An arginine ends the target sequence, its long, positively charged side chain following a short run of alanines and threonine. The target is a Veg family protein from Pumilibacteraceae, possibly one domain of it, and the binder is an antibody Fv. Every structure here is a model, so each effect on binding is a prediction, not a measurement.

Target: MRKCAKSIDEVKDYVRNLVGSPLKISVNKGRKKIIRYSGSVLAVYPQVFTLKIADNKNLELLSCSYSDIICGDIKLSEATAR

Starting Fv: VH: QVQLQESGPGLVKPSETLSLTCTVSGGSISSKKVYWGWIRQPPGKGLEWIGSIDYDGDADYNPSLKSRVTISVDTSKNQFSLKMNSMTAADTAVYYCARTVVEFEKTSGGTTRIIKSYWGQGTLVTVSS VL: QSALTQPPSVSGAPGQRVAISCTGSSANLGYGNDVHWYQQLPRTAPKLLIYGSNKRSSGVPDRFSGSQSGTSASLVITGLQPEDEADYFCQSFDFTGFALVFGTGTKVTVL

Co-folded model of the target and the binder:
């Protein structure tokens, strides 16, 4: 038996609650390639959300699906600096 | 009610290591969604964040201090601590420990974030020969 | 070493309105990060006053309000009271250093 992933609605609320918070962002590009960014949630939409990337001048915006969170292809971690 | 108490030496010699402990009472240091921080304030000056740590041991540090700072948690004593190497006169300050709680409240429009912050009384550390 | 810039002091008579500015950069306030405000009464530890840019901490009177726009934030005190005489610090997150930064501090004097 496998733990069910969070529902889309739960992930949407989770992402919405991160607006205004600085994040460590991990993106799984496949083949064990993990790219790490710093940034924040810019906007939340019905099907996607956008991340504003702070530390990469070639990529300022990343469009993500909520299923990317559920499957673990995108991980968001708030800064501990509070 | 949770209380924080800084403890450690009030006087440190130049080049030596500062070691401070923050004792948490009235609550568990192991609480999730709680962040433990160290902040300092030179006399008559502004606030400088030193670093912070959560229950899982994830820490972030002020990059200007990172090379000489370590923050750790001792869950058995309900304490967290600061070590700062290579102290100089410029490090003379009041050192505060702080507890920040992030809570979520469900409303008709979704979930809102509530932030609560508690600081200890602070302890003066003087760096002098 | 980037601090948020605040005026060194502001003053007002009891009942008046004062405003404290907090100016940053694109790496902090201009990024849209939340701004927090702390009140520090003489010889005491700072106390969280405003969080999330405009939300009052528990027990904070509604004469305190906060706002944020662009690279700036503001704390407004209406109906100024003698007990409001204190130092006030803004605080935000700076992505250049991945660190908290505080404002330079503003002394509020009640005349």
């Amino acid at each position: 038996m496998r733990k069910c992933a969070k529902s889309i609605d739960e992930v949407k609320d989770y992402v919405r609650n991160l607006v205004g918070s600085p994040l460590k962002i991990s993106v799984n590009k496949g083949r064990k390639k993990i790219i790490r960014y710093s940034g924040s949630v810019l906007a939340v939409y019905p099907q996607v959300f956008t991340l504003k990337i702070a530390d990469n001048k070639n990529l300022e915006l990343l469009s993500c699906s909520y299923s990317d969170i559920i499957c673990g292809d995108i991980k968001l971690s708030e800064a501990t600096a509070r | 009610q949770v209380q924080l108490q800084e403890s450690g030496p009030g006087l440190v010699k130049p080049s030596e290591t500062l070691s401070l402990t923050c004792t948490v009472s009235g609550g568990s240091i192991s609480s999730k969604k709680v962040y433990w921080g160290w902040i300092r304030q030179p006399p008559g000056k502004g606030l400088e964040w030193i670093g912070s740590i959560d229950y899982d041991g994830d820490a972030d540090y002020n990059p200007s201090l990172k090379s000489r700072v370590t923050i750790s948690v001792d869950t058995s004593k309900n304490q967290f601590s600061l070590k700062m190497n290579s102290m100089t006169a410029a490090d003379t300050a009041v050192y505060y420990c702080a507890r920040t709680v992030v809570e979520f409240e469900k409303t008709s429009g979704g979930t809102t974030r509530i932030i609560k912050s508690y600081w200890g009384q602070g302890t003066l550390v003087t760096v002098s020969s | 070493q980037s601090a948020l810039t605040q005026p060194p002091s502001v003053s007002g008579a009891p009942g008046q309105r004062v405003a404290i500015s907090c100016t940053g950069s694109s790496a902090n306030l201009g990024y849209g990060n939340d701004v927090h405000w702390y009140q520090q009464l003489p010889r005491t530890a700072p106390k969280l006053l405003i969080y999330g840019s405009n939300k009052r901490s528990s027990g904070v009177p509604d004469r305190f309000s906060g706002s944020q726009s662009g690279t700036s934030a503001s704390l407004v005190i209406t109906g100024l009271q003698p007990e409001d005489e204190a130092d006030y610090f803004c605080q935000s997150f700076d992505f250049t250093g991945f660190a908290l930064v505080f404002g330079t501090g503003t002394k509020v004097t009640v005349l």

Numbering is sequential along each chain. Binder residues carry VH or VL, and all others belong to the target. At the start, VH and CDR-L3 surround the target's tail, Glu78 to Arg82, while VL also covers Gly20, Pro22 and the strand around Gly39. Each step is compared with the reference, the best design so far.

The first step pairs VL N33A with VL F98W. VL Asn33 only grazes Gly20, while VL Phe98, in CDR-L3, rests on Lys24, Ser38 and Ala79. Bearing these substitutions, the binder is predicted to bind more strongly. The tryptophan keeps those contacts and adds Pro22, so its broader ring probably covers this patch better, though the alanine may contribute. Both changes enter the reference.

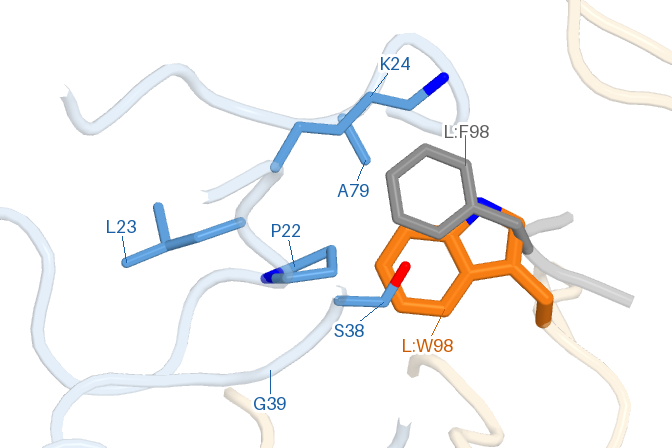
VL F98W beside Pro22, Lys24, Ser38 and Ala79, with the old side chain gray, the new one orange and target residues blue. These views use one predicted model apiece and draw its polar contacts as dashes; the text goes by what most predictions agree on, which may be fewer bonds.

Step two combines VH D58F, VH F104Y and VL F93I. VH Asp58 forms a salt bridge with Lys24, VH Phe104 lies against Asn17, and VL Phe93 contacts Pro22 and Ala81. In silico, affinity declines sharply. The model finds no reliable pose, leaving no new contacts to read. Losing the charge pair is one possible cause.

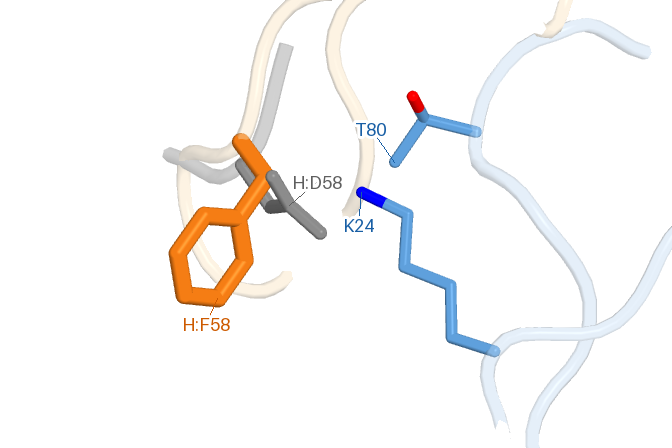
VH D58F near Lys24 and Thr80, with the variant laid onto the earlier pose.

VH D58L comes next, with VL D34S. The first removes the same salt bridge, and the second replaces an aspartate that sits against Gly20, bonded backbone to backbone. The predicted consequence is much worse binding, again without a trustworthy pose. Both variants put a hydrophobic residue at VH 58, suggesting that Lys24 needs its acidic partner, although neither isolates that change.

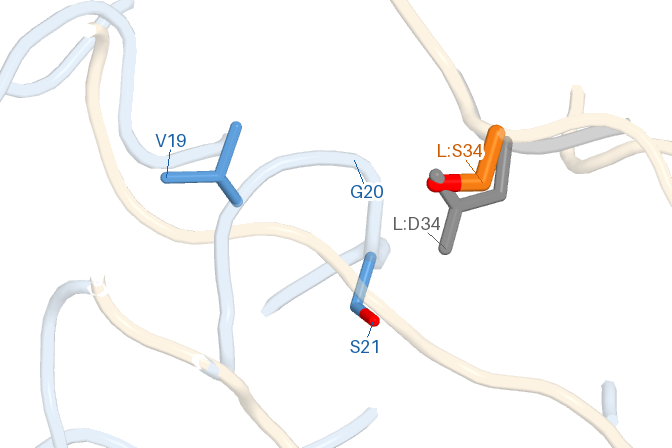
VL D34S near Val19, Gly20 and Ser21, with the variant laid onto the earlier pose.

Step four makes VH F104Y, VL D34N and VL L100V, whose original residues meet Asn17, Gly20, and Ala81 and Arg82, respectively. With these applied, predicted binding is enhanced. The tyrosine and valine keep their predecessors' contacts, while the asparagine adds a hydrogen bond to the Val19 backbone. An amide can donate such a bond where a carboxylate cannot, which may explain part of the gain. All three changes join the reference.

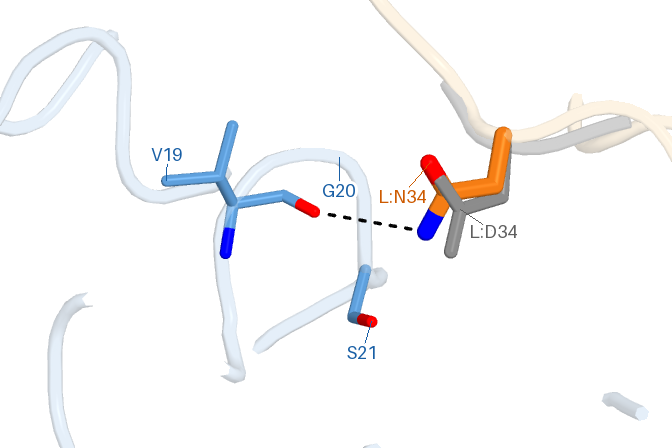
VL D34N beside Val19, Gly20 and Ser21.

VH S52H and VL A33L follow, replacing a serine against Thr80 and an alanine at the edge of Gly20. With this pair, modeled binding holds steady. The histidine stays on Thr80 and the leucine reaches Pro22, but other contacts with the tail are lost. Gains and losses may cancel, and the reference stands.

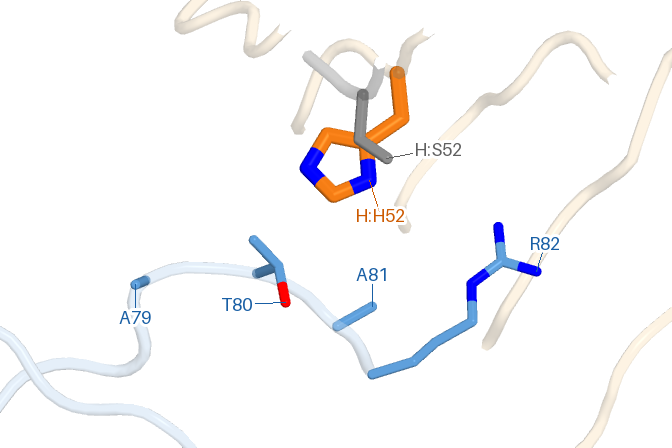
VH S52H beside Ala79, Thr80, Ala81 and Arg82.

Step six tries VH S52R with VL Y31G. The serine contacts Thr80, and VL Tyr31 lies on Lys52 and Ala54, hydrogen bonding to both backbones. With these in place, predicted binding falls steeply. The pose shifts, the glycine holds no lasting contact, and the arginine reaches Ala79 but sits close to Lys24. Repulsion between those positive charges plausibly compounds the loss of the ring.

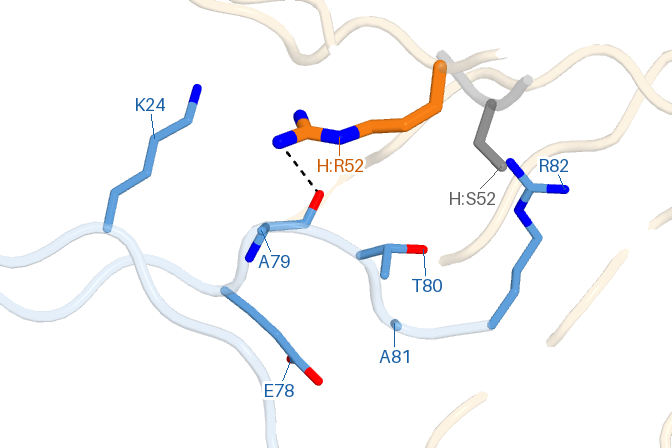
VH S52R near Lys24 and the tail from Glu78 to Arg82.

In step seven, VH A59T alters a residue that just brushes Thr80, and VL V100T one that rests on Ala81 and Arg82. Bearing both, the binder is expected to bind with about the same strength. VL Thr100 trades that packing for a hydrogen bond to the Ala81 backbone, apparently an even exchange. Neither change is kept.

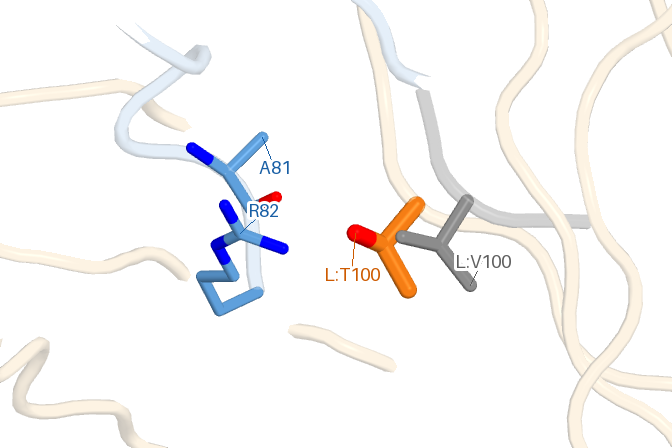
VL V100T beside Ala81 and Arg82.

Step eight brings VH Y104F, VL G30E and VL W98Q. The tyrosine contacts Asn17, the glycine skims Lys52, and the tryptophan spans Pro22, Lys24, Ser38 and Ala79. In silico, affinity drops far below that of the reference. Contacts at the first two positions stay as they were, but the glutamine offers only a hydrogen bond to Ser38, probably poor compensation for a broad aromatic face.

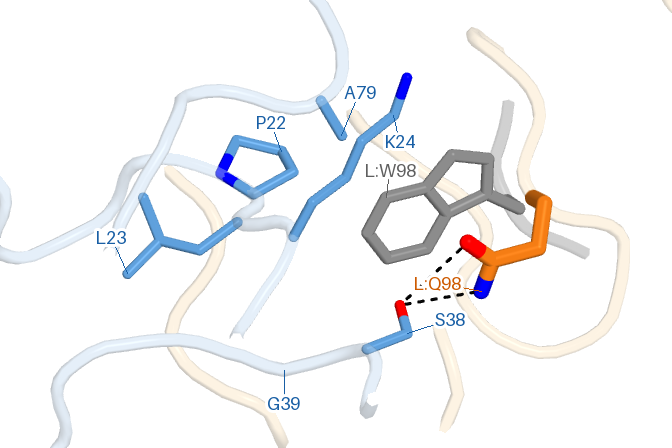
VL W98Q beside Pro22, Lys24, Ser38 and Ala79.

Asparagines arrive next, as VH Y35N, VH T111N and VL Y31N. VH Tyr35 lies on Thr80 and Arg82, VH Thr111 bonds through its backbone to Asp13, Arg16 and Asn17, and VL Tyr31 holds Lys52 and Ala54. The computed result is much weaker binding. VH Asn35 retains only Thr80, VH Asn111 hardly reaches Asn17, and VL Asn31 loses its hold. Several parts of the interface loosen together, so no single change can be blamed.

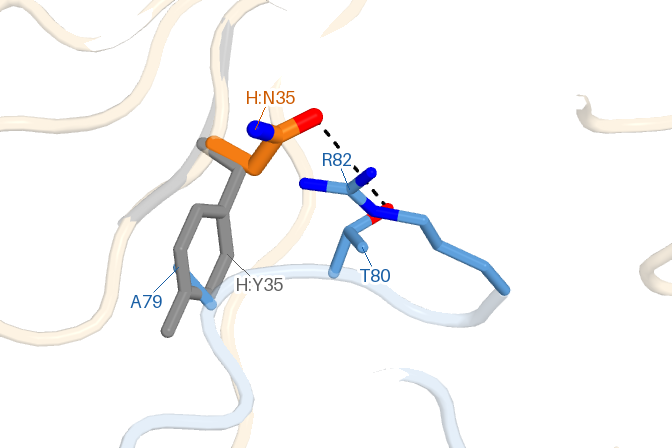
VH Y35N near Ala79, Thr80 and Arg82, with the old binder laid onto the new pose.

Step ten combines VH S52T, at Thr80, with VH V102L, on the fringe of Glu78 and Arg82, and VL F95W, whose phenylalanine covers Pro22, Gly39, Ser40 and Ala54. With these applied, predicted binding is reduced. The threonine and tryptophan keep the same partners and the leucine settles on Glu78, while VH Asp60 loses its bond to the Thr80 backbone. These contacts do not clearly explain the decline.

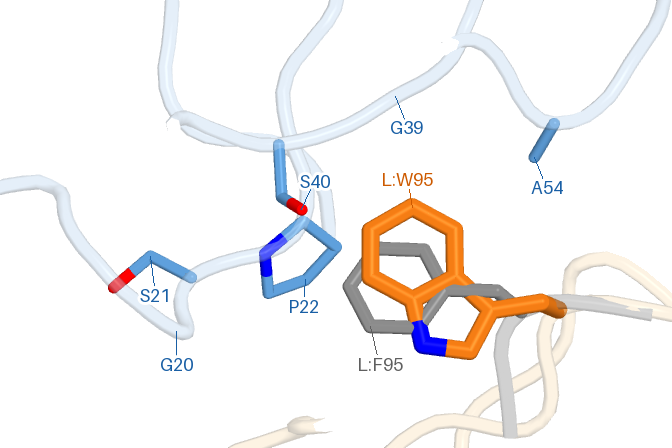
VL F95W beside Pro22, Gly39, Ser40 and Ala54.

VL F95W returns on that same patch, now with VH D54R, which replaces an aspartate only lightly touching Thr80. With this pair, modeled binding weakens. The arginine makes little contact, the tryptophan leaves Pro22 and Ala54 for Lys52, and VL Tyr31 loses its hydrogen bonds. Two declines suggest that the larger ring fits poorly here, though it is never tested alone.

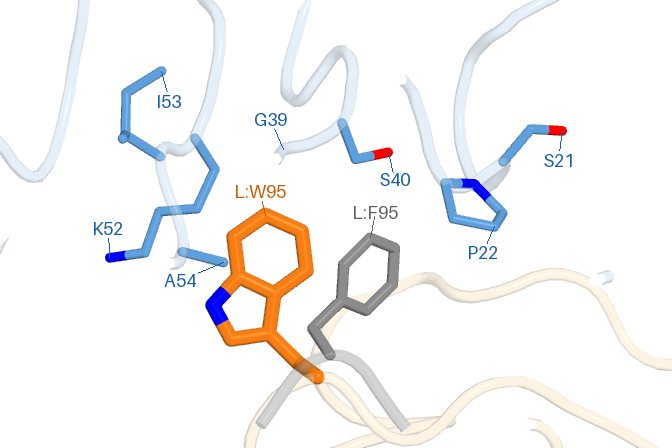
VL F95W beside Pro22, Gly39, Ser40, Lys52 and Ala54.

Step twelve makes VL Y31E, at the contact with Lys52 and Ala54, and VL F93Y, at the contact with Pro22 and Ala81. With both in place, predicted binding falls a long way. The pose moves, the glutamate forms no lasting pair with Lys52, and the new tyrosine meets Pro22 and Ala79. Its hydroxyl may be awkward among these nonpolar neighbors, but either change could be responsible.

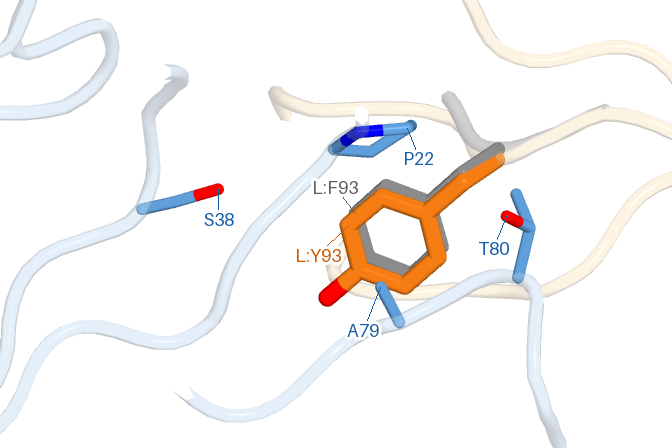
VL F93Y near Pro22, Ala79 and Thr80, with the old binder laid onto the new pose.

VH D60Y is then paired with VL G30V. VH Asp60 forms a salt bridge with Lys24 and bonds to the Thr80 and Ala81 backbones, while the glycine skims Lys52. Bearing these changes, the binder is predicted to bind less strongly. In a shifted pose, the tyrosine simply rests on Thr80 and the valine has no steady partner. Nothing seems to make up for the lost polar contacts.

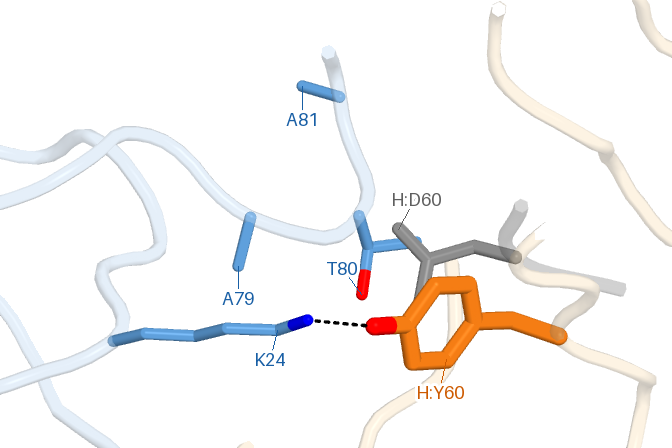
VH D60Y near Lys24, Ala79, Thr80 and Ala81.

Step fourteen joins VH T100V, whose threonine contacts Arg82, with VL W98Q, again removing the ring from Pro22, Lys24, Ser38 and Ala79. In silico, affinity declines heavily. The valine keeps Arg82, the glutamine bonds only to Ser38, and nearby VH contacts with the tail slip. A large loss with different companion changes strengthens the case for an aromatic at VL 98.

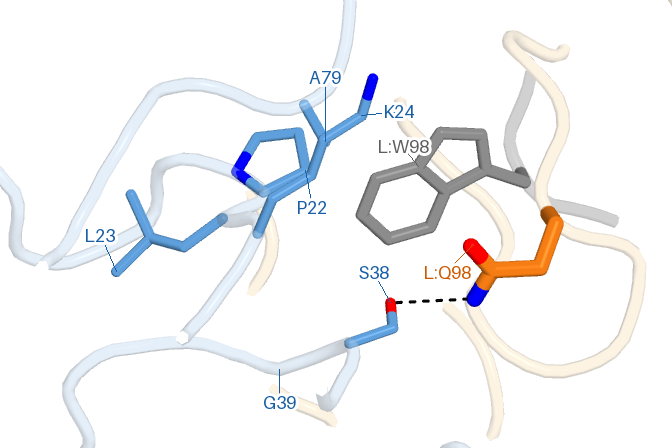
VL W98Q near Pro22, Lys24, Ser38 and Ala79.

VL Y31Q and VL A33Q come next, replacing the tyrosine on Lys52 and Ala54 and the alanine near Gly20. The expected consequence is that binding holds. Both glutamines make only faint contact, but VL Asn34 and VL Phe95 pick up Ser21, which may compensate. VL Tyr31 therefore looks replaceable in some settings. The reference is unchanged.

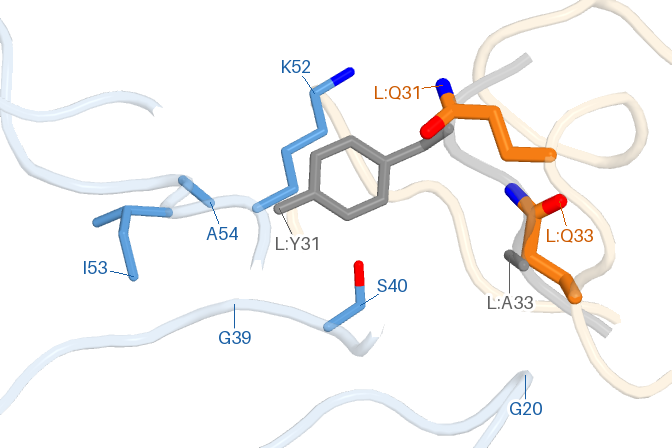
VL Y31Q and VL A33Q near Gly20, Lys52 and Ala54.

Step sixteen repeats VL Y31Q at Lys52 and Ala54, now with VH Y35D in place of the ring on Thr80 and Arg82. With these applied, predicted binding is greatly reduced. The aspartate keeps Thr80 and bonds to the Ala81 backbone, but Arg82 is released, and VH Asp60 loses its bonds to the tail. Since the glutamine was tolerated in the previous step, losing VH Tyr35 is the likelier cause.

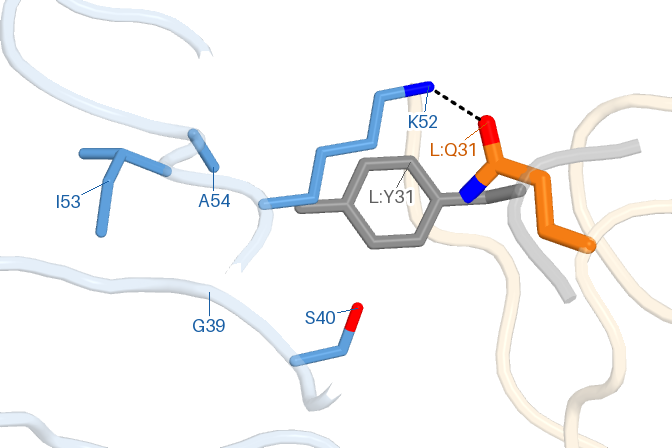
VL Y31Q near Ser40, Lys52 and Ala54.

VH V34A and VL A33S alter a valine with no steady target contact and the alanine bordering Gly20. With these, modeled binding weakens. Neither position gains or loses a partner, yet contacts with Thr80, Ala81 and Arg82 disappear elsewhere. The cause is unclear, though the valine may help support neighboring VH Tyr35.

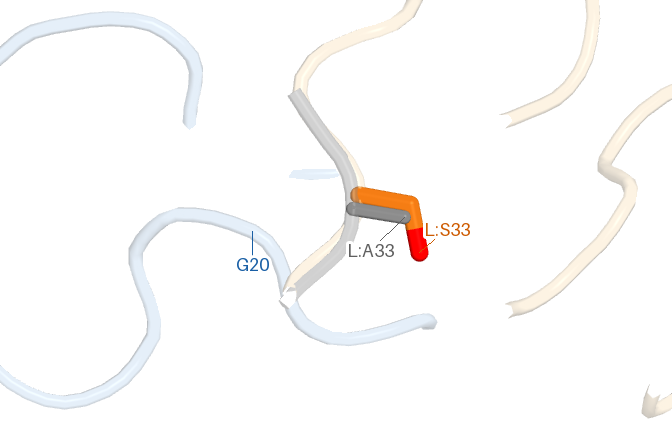
VL A33S beside Gly20.

Step eighteen combines VH D60I with VH S117D. The aspartate holds Lys24 and the tail backbone, while the serine, in CDR-H3, has no regular partner. With both in place, predicted binding rises. The pose shifts: the isoleucine rests on Thr80, VH Tyr35 moves off Arg82 to take up Glu78 and Ala79, and VH Asp117 forms a salt bridge with Arg82. That new charge pair may supply the compensation missing with D60Y, although the two changes are not separated. Both are kept.

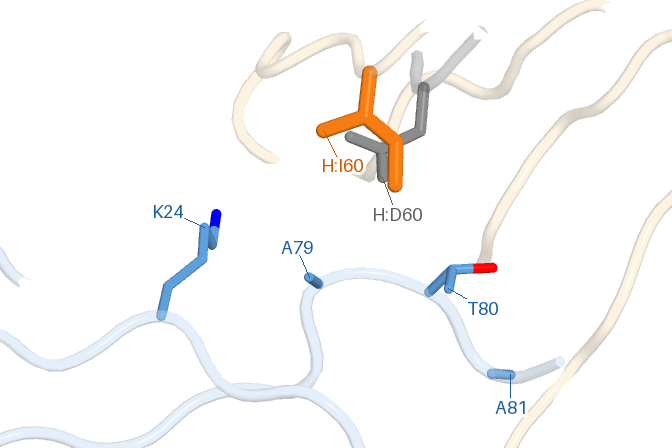
VH D60I near Lys24, Ala79, Thr80 and Ala81.

This design is the best overall, with a confidently modeled interface and far stronger predicted binding than the start. It carries VH D60I, F104Y and S117D, and VL N33A, D34N, F98W and L100V.

Final Fv: VH: QVQLQESGPGLVKPSETLSLTCTVSGGSISSKKVYWGWIRQPPGKGLEWIGSIDYDGDAIYNPSLKSRVTISVDTSKNQFSLKMNSMTAADTAVYYCARTVVEYEKTSGGTTRIIKDYWGQGTLVTVSS VL: QSALTQPPSVSGAPGQRVAISCTGSSANLGYGANVHWYQQLPRTAPKLLIYGSNKRSSGVPDRFSGSQSGTSASLVITGLQPEDEADYFCQSFDFTGWAVVFGTGTKVTVL

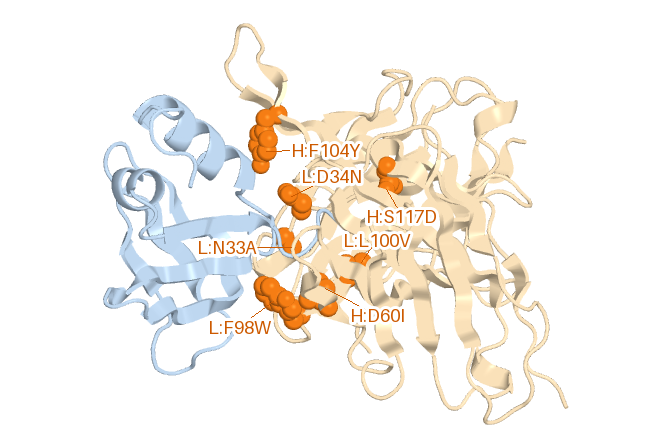
The final complex, with the target pale blue, the binder pale orange and side chains that differ from the start as orange spheres.

The predictions favor a binder that encloses the target's tail and meets its positive charges with acids. VH Tyr35 lies along Glu78 to Ala81, and VH Arg113 pairs with Glu78. Arg82 takes a salt bridge from VH Asp117 and hydrogen bonds from VH Thr100, VL Tyr38 and VL Gln91. Lys24 is met by VH Asp54, Asp56 and Asp58, leaving VH 60 free to be isoleucine in this pose.

Around Pro22 the models favor aromatics of the right size: tryptophan at VL 98 and phenylalanine at VL 93 and 95. Asparagine at VL 34 suits the backbone near Gly20, while VH Tyr104 and Thr111 hold the helix around Asn17. Mostly on the evidence of combined changes, the predictions argue against hydrophobic residues at VH 58, arginine at VH 52 or 54, tryptophan at VL 95, and smaller polar residues in place of the rings at VH 35 and VL 98.